The target is an ApeI dehydratase-like domain-containing protein from Alteromonadaceae, and the sequence used here may represent a single domain of it. The binder is a nanobody (VHH). Binding has not been measured for any design, and all structures and outcomes described are computational predictions.

Target sequence: MTDIHALKALFNAQEGPDITAIKMDEASAEITLKVSEDLAWFDGHFPDHKVLPGVVQIDWAGKLAKALFISDSRFHQLTNIKFKTMVMPGAQMQLTLNHNADKGSVSFHFSNETDSFSTGSFKFSAS

Starting nanobody sequence: QLQLVETGGGLVKPGGSLRLSCVVSGFTYSLYVDAWVRQAPGKELEWVSSIFPSYGYTYYEDSVKGRFTISTDNAKNTLYLQMSSLKPEDTAVYYCARGVGGGFDDVGAFDHWGQGTQVTVSS

Predicted starting complex, target first:
Amino acid sequence: MTDIHALKALFNAQEGPDITAIKMDEASAEITLKVSEDLAWFDGHFPDHKVLPGVVQIDWAGKLAKALFISDSRFHQLTNIKFKTMVMPGAQMQLTLNHNADKGSVSFHFSNETDSFSTGSFKFSAS
Amino acid sequence: QLQLVETGGGLVKPGGSLRLSCVVSGFTYSLYVDAWVRQAPGKELEWVSSIFPSYGYTYYEDSVKGRFTISTDNAKNTLYLQMSSLKPEDTAVYYCARGVGGGFDDVGAFDHWGQGTQVTVSS
């Protein structure tokens, strides 16, 4: 089974998600996480209105997708990116990852029970 | 303080080439998307090209594919747009922009803008 400590090690403690649970099979994962209020990403984005930057959401999803599904492939493109709801400090979220080997993609979706925060797809190829 | 400064604009004949540069200073965020956006006289802002330097993703508006190349030199904190096979339709003020919003082709995703450099393609 996937070790949550190993996934946390992909990130600096002040930059990464607080991962609390994972549920996965060979083609999908559902990761429960919290956006710590103390993340370095809230320093300067934005001083009067702290939100988790969209590039950070992409980075979290990409690192986790690579670690869980893609050992030797390189993502070469990000497509269908949408940011729907701002992610505030302290937010609790699910990250849903779906690996489609036929399409050469891993899709991501950050959400909770009531909101969709962001979606997108990483495209990859084996070299 | 964060600054983006464009250089390299000028007057060029159709079929010619120019390289635009954008020097970025005062930015400490390690994740960002850089873009070139242009505005022709009397027109809306038009996204041209983007790069996500941490991953090497590049994107181009259809009319510039194969003619324009976006790149970065991290040692010089500089973003480039190499333009070739220039057409009169490429005449515009070209802006560099940087954002952390995560979009690549949405002008609204960019938080910081340069002052622009004029490119004029005329015989």

Residues are numbered sequentially along each chain rather than by an antibody scheme. The site on the target centres on a helix bearing Gly54, Val55, Val56, Ile58 and Asp59. It also takes in Trp41 on another helix, the loop residues His45 and Phe75, and a strand running from His76 to Leu78.

In the starting nanobody, CDR1 places Tyr29 against target Trp41 and His45, and Leu31 between Trp41 and the central helix. From CDR2, Phe52 and Tyr55 meet that helix, while Tyr57 and Tyr59 lie along the strand. In CDR3, Val100 forms backbone hydrogen bonds with target Gly54 and Val55, and Phe104 rests on target Leu78. Each mutant is made from, and compared with, the best design so far, called the template.

## Mutant 1: position 31

Mutating leucine 31 to alanine gives a far poorer predicted binder. In the template, this leucine fits against target Trp41, Val55, Val56 and Asp59, whereas the mutant cannot be placed reliably on the target. A methyl group is probably too small to fill the largely hydrophobic space, and leucine is retained.

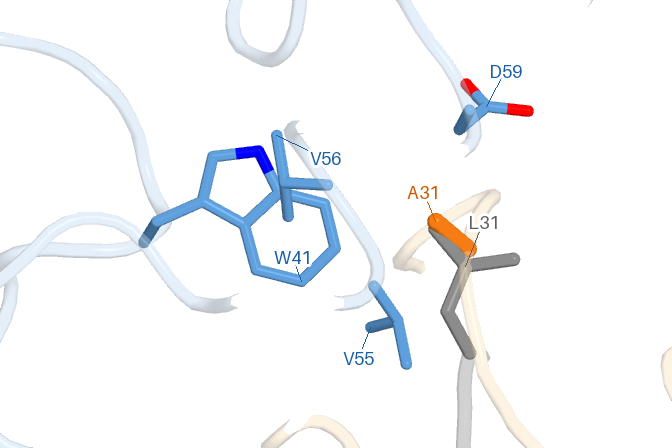
Leucine 31 to alanine beside target Trp41, Val55, Val56 and Asp59, with the old side chain in gray, the new one in orange and target residues in blue. The close-ups each come from a single predicted structure, whose polar contacts are dashed; some don't hold up in repeat predictions, and the text doesn't count them.

## Mutant 2: positions 57, 59 and 100

With tyrosine 57 to asparagine, tyrosine 59 to isoleucine and valine 100 to tyrosine, the modelled interface improves. Asn57 covers less of the strand than tyrosine but hydrogen-bonds to the backbone of target Leu78, a role vacated by position 59, where isoleucine makes no lasting contact. Tyr100 keeps the backbone bonds and the contact with target His45, though not valine's packing against Pro53 and Val55. These contacts do not reveal the source of the gain. All three mutations pass into the template.

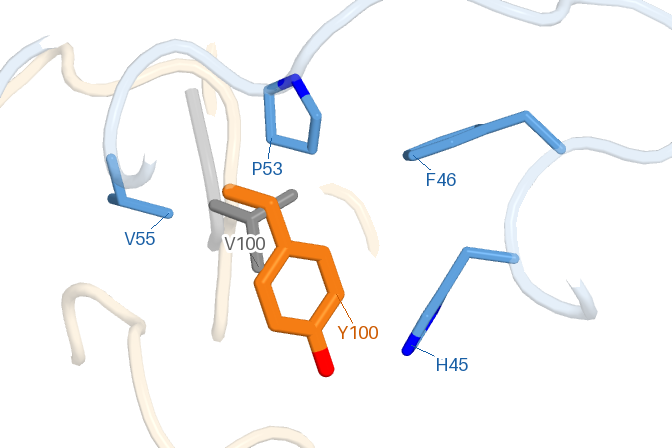
Valine 100 to tyrosine, with target His45, Phe46, Pro53 and Val55.

## Mutant 3: positions 57 and 101

Asparagine 57 to phenylalanine, together with glycine 101 to aspartate, makes the modelled interaction stronger. Phe57 gives up the hydrogen bond to target Leu78 but lies against both Gln77 and Leu78. Asp101, like the glycine, only grazes the target, and binder Tyr55 gains a bond to the backbone of target Asp59. An aromatic ring covering the strand is a plausible cause, although this mutant alone cannot separate the two changes. It becomes the template.

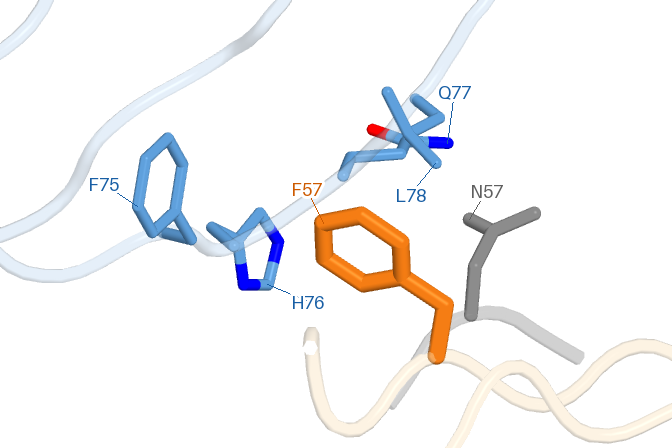
Asparagine 57 to phenylalanine next to target Phe75, His76, Gln77 and Leu78.

## Mutant 4: position 55

Tyrosine 55 to histidine is expected to hurt considerably. The tyrosine hydrogen-bonds to both the side chain and backbone of target Asp59 and contacts Phe75 and Phe122. Histidine keeps the side-chain bond but sits against target Gly62 and Lys63 instead. Its smaller, more polar ring seems unable to serve the aspartate and the aromatic patch together. The template is unchanged.

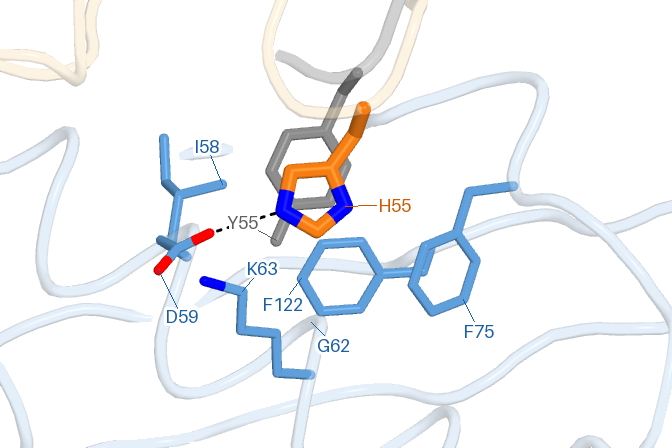
Tyrosine 55 to histidine among target Asp59, Gly62, Lys63, Phe75 and Phe122.

## Mutant 5: positions 52 and 99

When phenylalanine 52 to proline is combined with glycine 99 to methionine, the modelled interface deteriorates sharply. Template Phe52 covers target Val55, Ile58 and Leu78, and Gly99 just reaches Val55. The mutant has no well-defined binding mode and is set aside. Proline removes the aromatic surface and may distort CDR2, while methionine may crowd the helix.

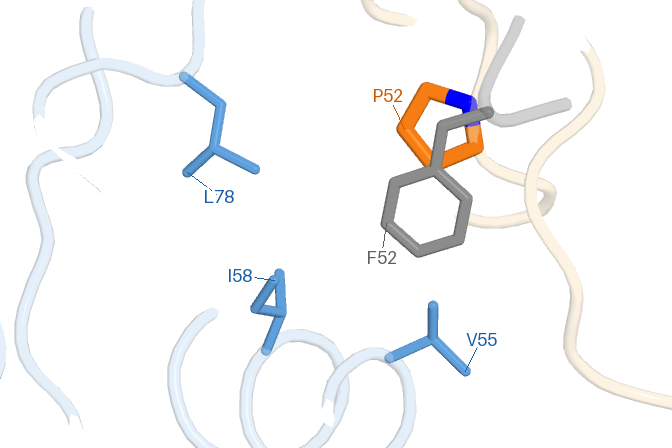
Phenylalanine 52 to proline, with target Val55, Ile58 and Leu78.

## Mutant 6: position 55

Tyrosine 55 to glycine makes the modelled interaction much weaker. No side chain remains to bond with target Asp59 or meet Phe75 and Phe122, and the position of the nanobody becomes uncertain. Added flexibility may contribute, but the histidine result suggests that the tyrosine's own contacts matter. Tyr55 stays in the template.

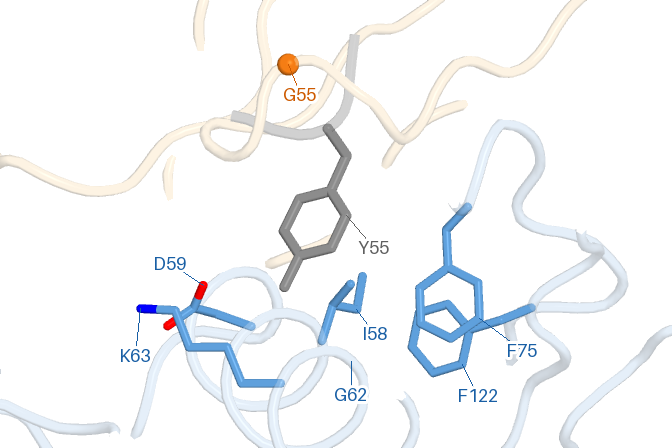
Tyrosine 55 to glycine near target Ile58, Asp59, Phe75 and Phe122.

## Mutant 7: positions 29, 30 and 100

The mutant carrying tyrosine 29 to isoleucine, serine 30 to valine and tyrosine 100 to glutamate is a far poorer predicted binder. In the template, Tyr29 lies against target Trp41 and His45, Ser30 is peripheral, and Tyr100 bonds through its backbone. No dependable complex emerges for the mutant, so the loss cannot be divided among the missing rings, the valine and the new charge. None of the mutations is kept.

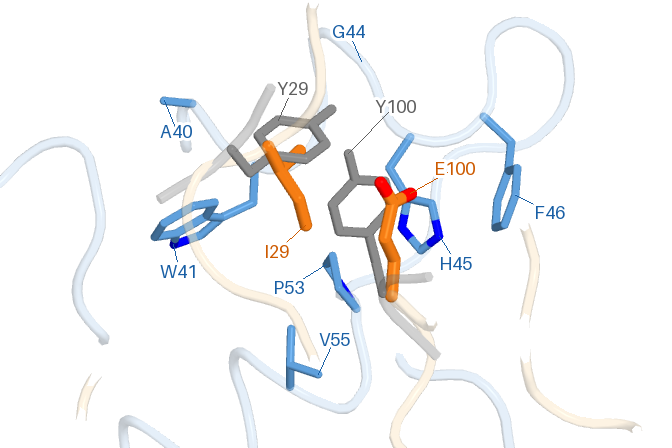
Tyrosine 100 to glutamate and tyrosine 29 to isoleucine, with target Trp41, His45, Phe46, Pro53 and Val55.

## Mutant 8: position 101

Reverting aspartate 101 to glycine leaves the modelled interaction essentially unchanged. Either residue merely brushes target Gly54, Val55 and Phe83. The reversion indicates that the gain in mutant 3 comes mainly from Phe57. The template keeps Asp101.

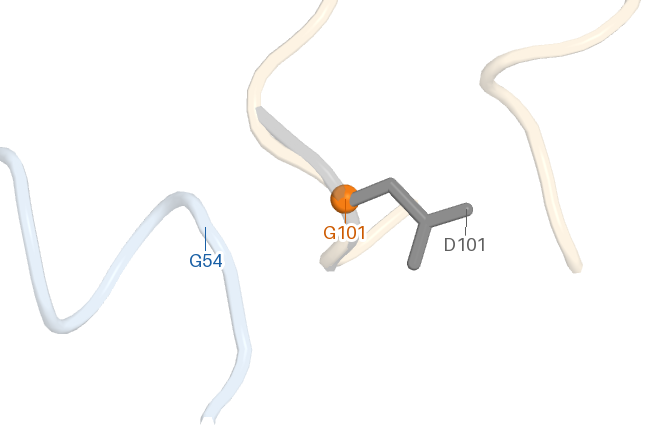
Aspartate 101 to glycine beside target Gly54.

## Mutant 9: positions 29, 30 and 104

Together, tyrosine 29 to tryptophan, serine 30 to aspartate and phenylalanine 104 to arginine are expected to hurt greatly. The mutant finds no settled orientation and is not retained. Arginine is probably ill suited to target Ile58 and Leu78, the nonpolar residues that Phe104 covers. The bulkier ring beside target Trp41, or the new acid near target Glu15, could also be responsible.

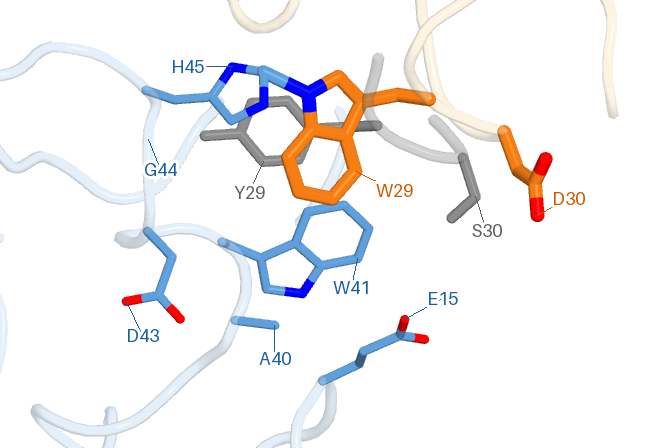
Tyrosine 29 to tryptophan and serine 30 to aspartate near target Glu15, Trp41 and His45.

## Mutant 10: positions 30 and 31

With serine 30 to leucine and leucine 31 to valine, the modelled interface deteriorates markedly. Leu30 scarcely reaches the target. Val31 still meets target Trp41, Val55 and Asp59 but loses Val56, and some CDR2 and CDR3 packing disappears too. Insufficient reach at position 31 would agree with the alanine result, though an effect of Leu30 cannot be excluded. The template stands.

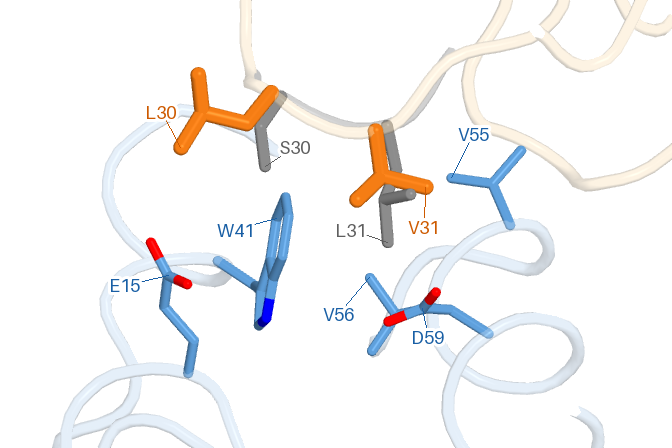
Leucine 31 to valine and serine 30 to leucine, with target Glu15, Trp41, Val55, Val56 and Asp59.

## Mutant 11: positions 27, 29 and 52

Phenylalanine 27 to glycine, tyrosine 29 to asparagine and phenylalanine 52 to tyrosine yield a poorer predicted binder. Position 27 has no stable target contact in either form, while Asn29 loses target His45 and only skims Trp41. Tyr52 leaves target Leu78 but adds hydrogen bonds to the backbone of Val55 and Asp59. These bonds apparently fail to offset the lost packing or a looser CDR1, and the mutations are dropped.

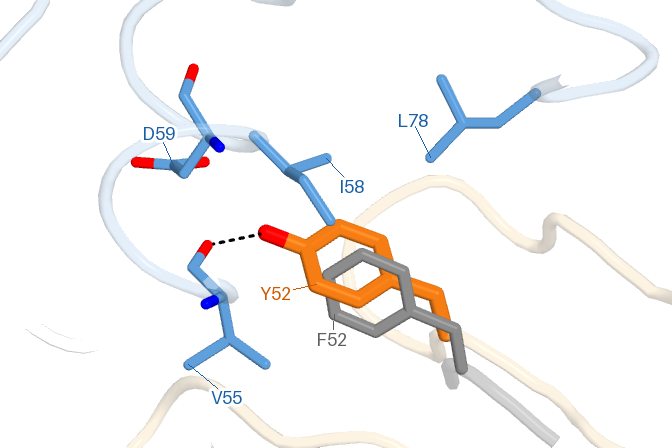
Phenylalanine 52 to tyrosine among target Val55, Ile58, Asp59 and Leu78.

## Mutant 12: positions 30, 52 and 55

After serine 30 to arginine, phenylalanine 52 to glutamine and tyrosine 55 to phenylalanine, the modelled interaction is far weaker. Arg30 forms a salt bridge with target Glu15 but also approaches the positively charged Lys63. Gln52 hardly engages the surface that phenylalanine covers, and Phe55, lacking a hydroxyl, cannot hydrogen-bond to target Asp59. The CDR2 losses probably outweigh any benefit of the salt bridge. The template is kept.

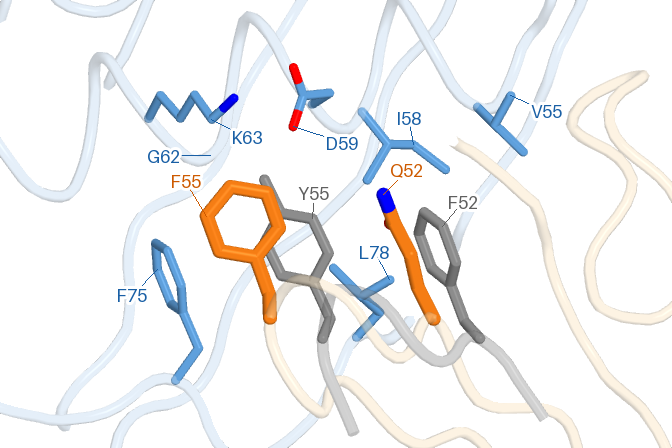
Tyrosine 55 to phenylalanine and phenylalanine 52 to glutamine, with target Val55, Ile58, Asp59, Phe75 and Leu78.

## Mutant 13: positions 55 and 57

Pairing tyrosine 55 to serine with phenylalanine 57 to valine is expected to hurt severely. The template's rings span target Asp59, Phe75, Phe122, Gln77 and Leu78, and without them no trustworthy arrangement is predicted. Serine is probably too short to place its hydroxyl where tyrosine does, and valine offers the strand less surface. Neither is carried forward.

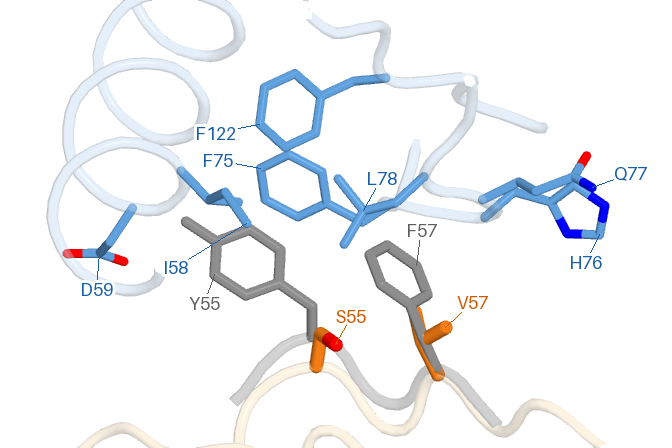
Phenylalanine 57 to valine and tyrosine 55 to serine, superimposed on the template's pose, with target Asp59, Phe75, Gln77, Leu78 and Phe122.

## Mutant 14: positions 31, 55 and 100

Leucine 31 to phenylalanine, tyrosine 55 to tryptophan and tyrosine 100 to tryptophan produce a much poorer predicted binder. Phe31 loses target Val56, and Trp55 keeps the bond to the side chain of target Asp59 but not to its backbone. Trp100 preserves its backbone bonds and adds packing against target Pro53 and Val55. So much survives that the contacts explain the large drop only in part, although the bigger rings may fit awkwardly. The template does not change.

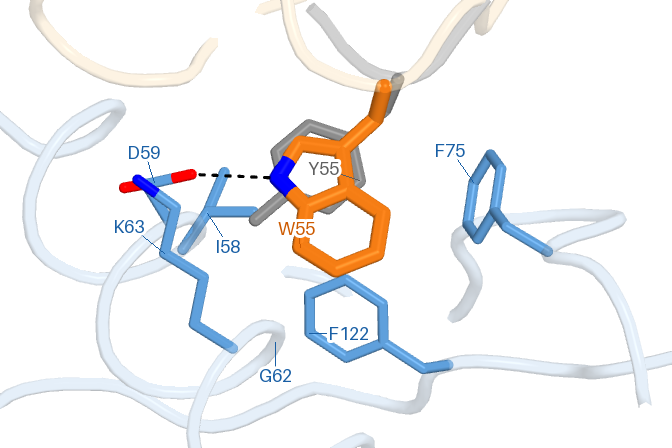
Tyrosine 55 to tryptophan beside target Asp59, Gly62, Lys63, Phe75 and Phe122.

## Mutant 15: positions 29 and 102

With tyrosine 29 to isoleucine and glycine 102 to tryptophan, the modelled interface deteriorates substantially. Ile29 holds target Trp41 but not His45. Trp102 packs against target Ile58, Leu78 and Ile81, where glycine contributes little, yet binder Phe104 loses its own contact with Leu78. The tryptophan may therefore compete with an existing contact while CDR1 loses coverage. Both mutations are discarded.

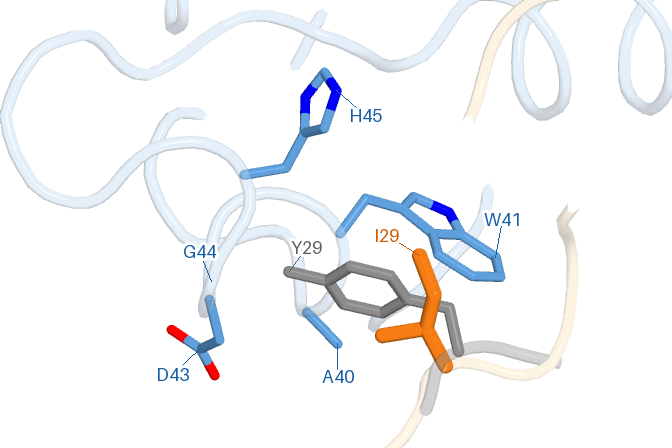
Tyrosine 29 to isoleucine, with target Ala40, Trp41, Asp43, Gly44 and His45.

## Mutant 16: position 57

Phenylalanine 57 to tyrosine makes the modelled interaction weaker. The ring still lies on target Gln77 and Leu78 and gains a hydrogen bond to the Leu78 backbone, while binder Asp111 loses contact with target Phe46. The contacts offer no clear explanation, though removing water from the hydroxyl may cost more than the bond returns. Phe57 is retained.

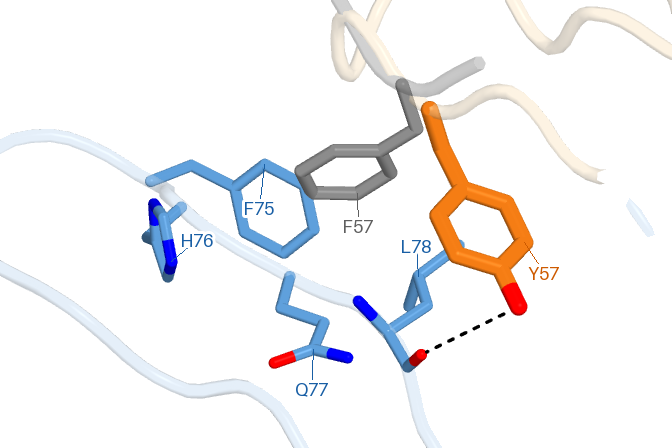
Phenylalanine 57 to tyrosine along target Phe75, His76, Gln77 and Leu78.

## Mutant 17: position 59

Isoleucine 59 to tyrosine, which restores the starting residue, gives a better predicted binder. Where isoleucine makes no persistent contact, tyrosine lies against target Gln77 and hydrogen-bonds to it and to the Leu78 backbone. The backbone of binder Thr58 also bonds to Gln77. Binder Phe57 and Phe104 gain target Phe122 and Ile81 respectively, while Phe52 releases Leu78 and Tyr55 releases Phe122. A long aromatic side chain with a polar tip appears well matched to this strand, and the mutation is adopted.

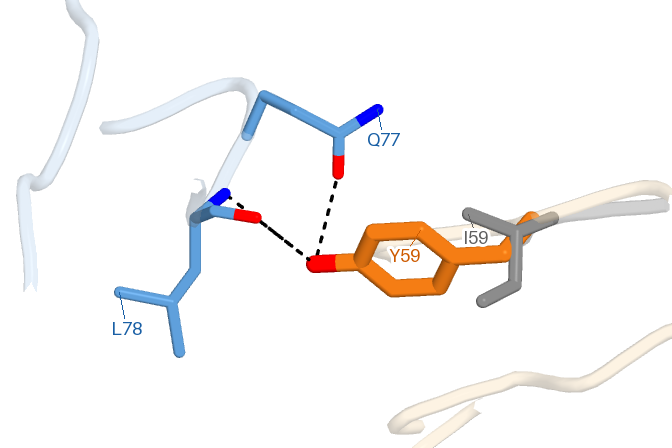
Isoleucine 59 to tyrosine next to target Gln77 and Leu78.

## The resulting design and the target's preferences

Mutant 17 is the best design overall and a far better predicted binder than the starting nanobody, with a confidently modelled interface. Its net mutations are tyrosine 57 to phenylalanine, valine 100 to tyrosine and glycine 101 to aspartate.

Final nanobody sequence: QLQLVETGGGLVKPGGSLRLSCVVSGFTYSLYVDAWVRQAPGKELEWVSSIFPSYGFTYYEDSVKGRFTISTDNAKNTLYLQMSSLKPEDTAVYYCARGYDGGFDDVGAFDHWGQGTQVTVSS

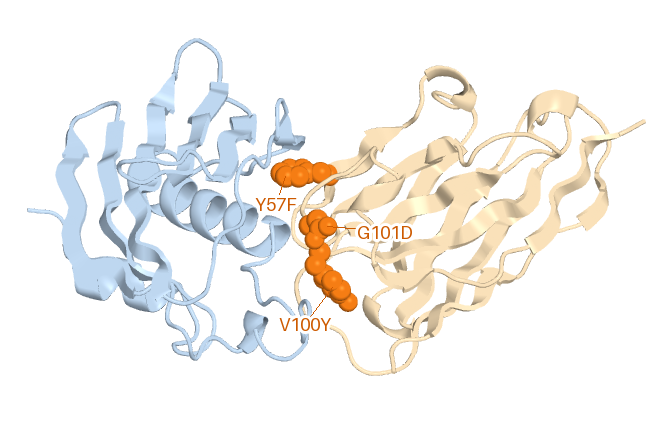
The whole final complex, with the target in pale blue, the binder in pale orange and the side chains that differ from the start as orange spheres.

The predictions favor closely fitted hydrophobic side chains around the target's central helix, supported by well-placed hydrogen bonds. Single mutations give the clearest evidence for four binder positions. Position 31 favors leucine, which reaches from target Trp41 to Val56, and position 55 favors tyrosine, which bonds to target Asp59 while contacting Phe75. Along the target strand, phenylalanine is preferred at 57 and tyrosine at 59.

Combined mutations suggest, less directly, keeping binder Tyr29 beside target Trp41 and the following loop, Phe52 on target Val55 and Ile58, and Phe104 on target Leu78 and Ile81. Binder position 100 supplies backbone bonds to target Gly54 and Val55 with valine, tyrosine or tryptophan, so a specific benefit of tyrosine is not established. Position 101 accepts glycine or aspartate, although the aspartate bonds to target His45 in the final model.

The predictions disfavor shrinking the side chains at 31 and 55, and combinations that replace interface rings with small or charged residues or introduce tryptophan also fare poorly. An added hydrogen bond or salt bridge is not in itself expected to help, particularly when existing packing is lost along with it.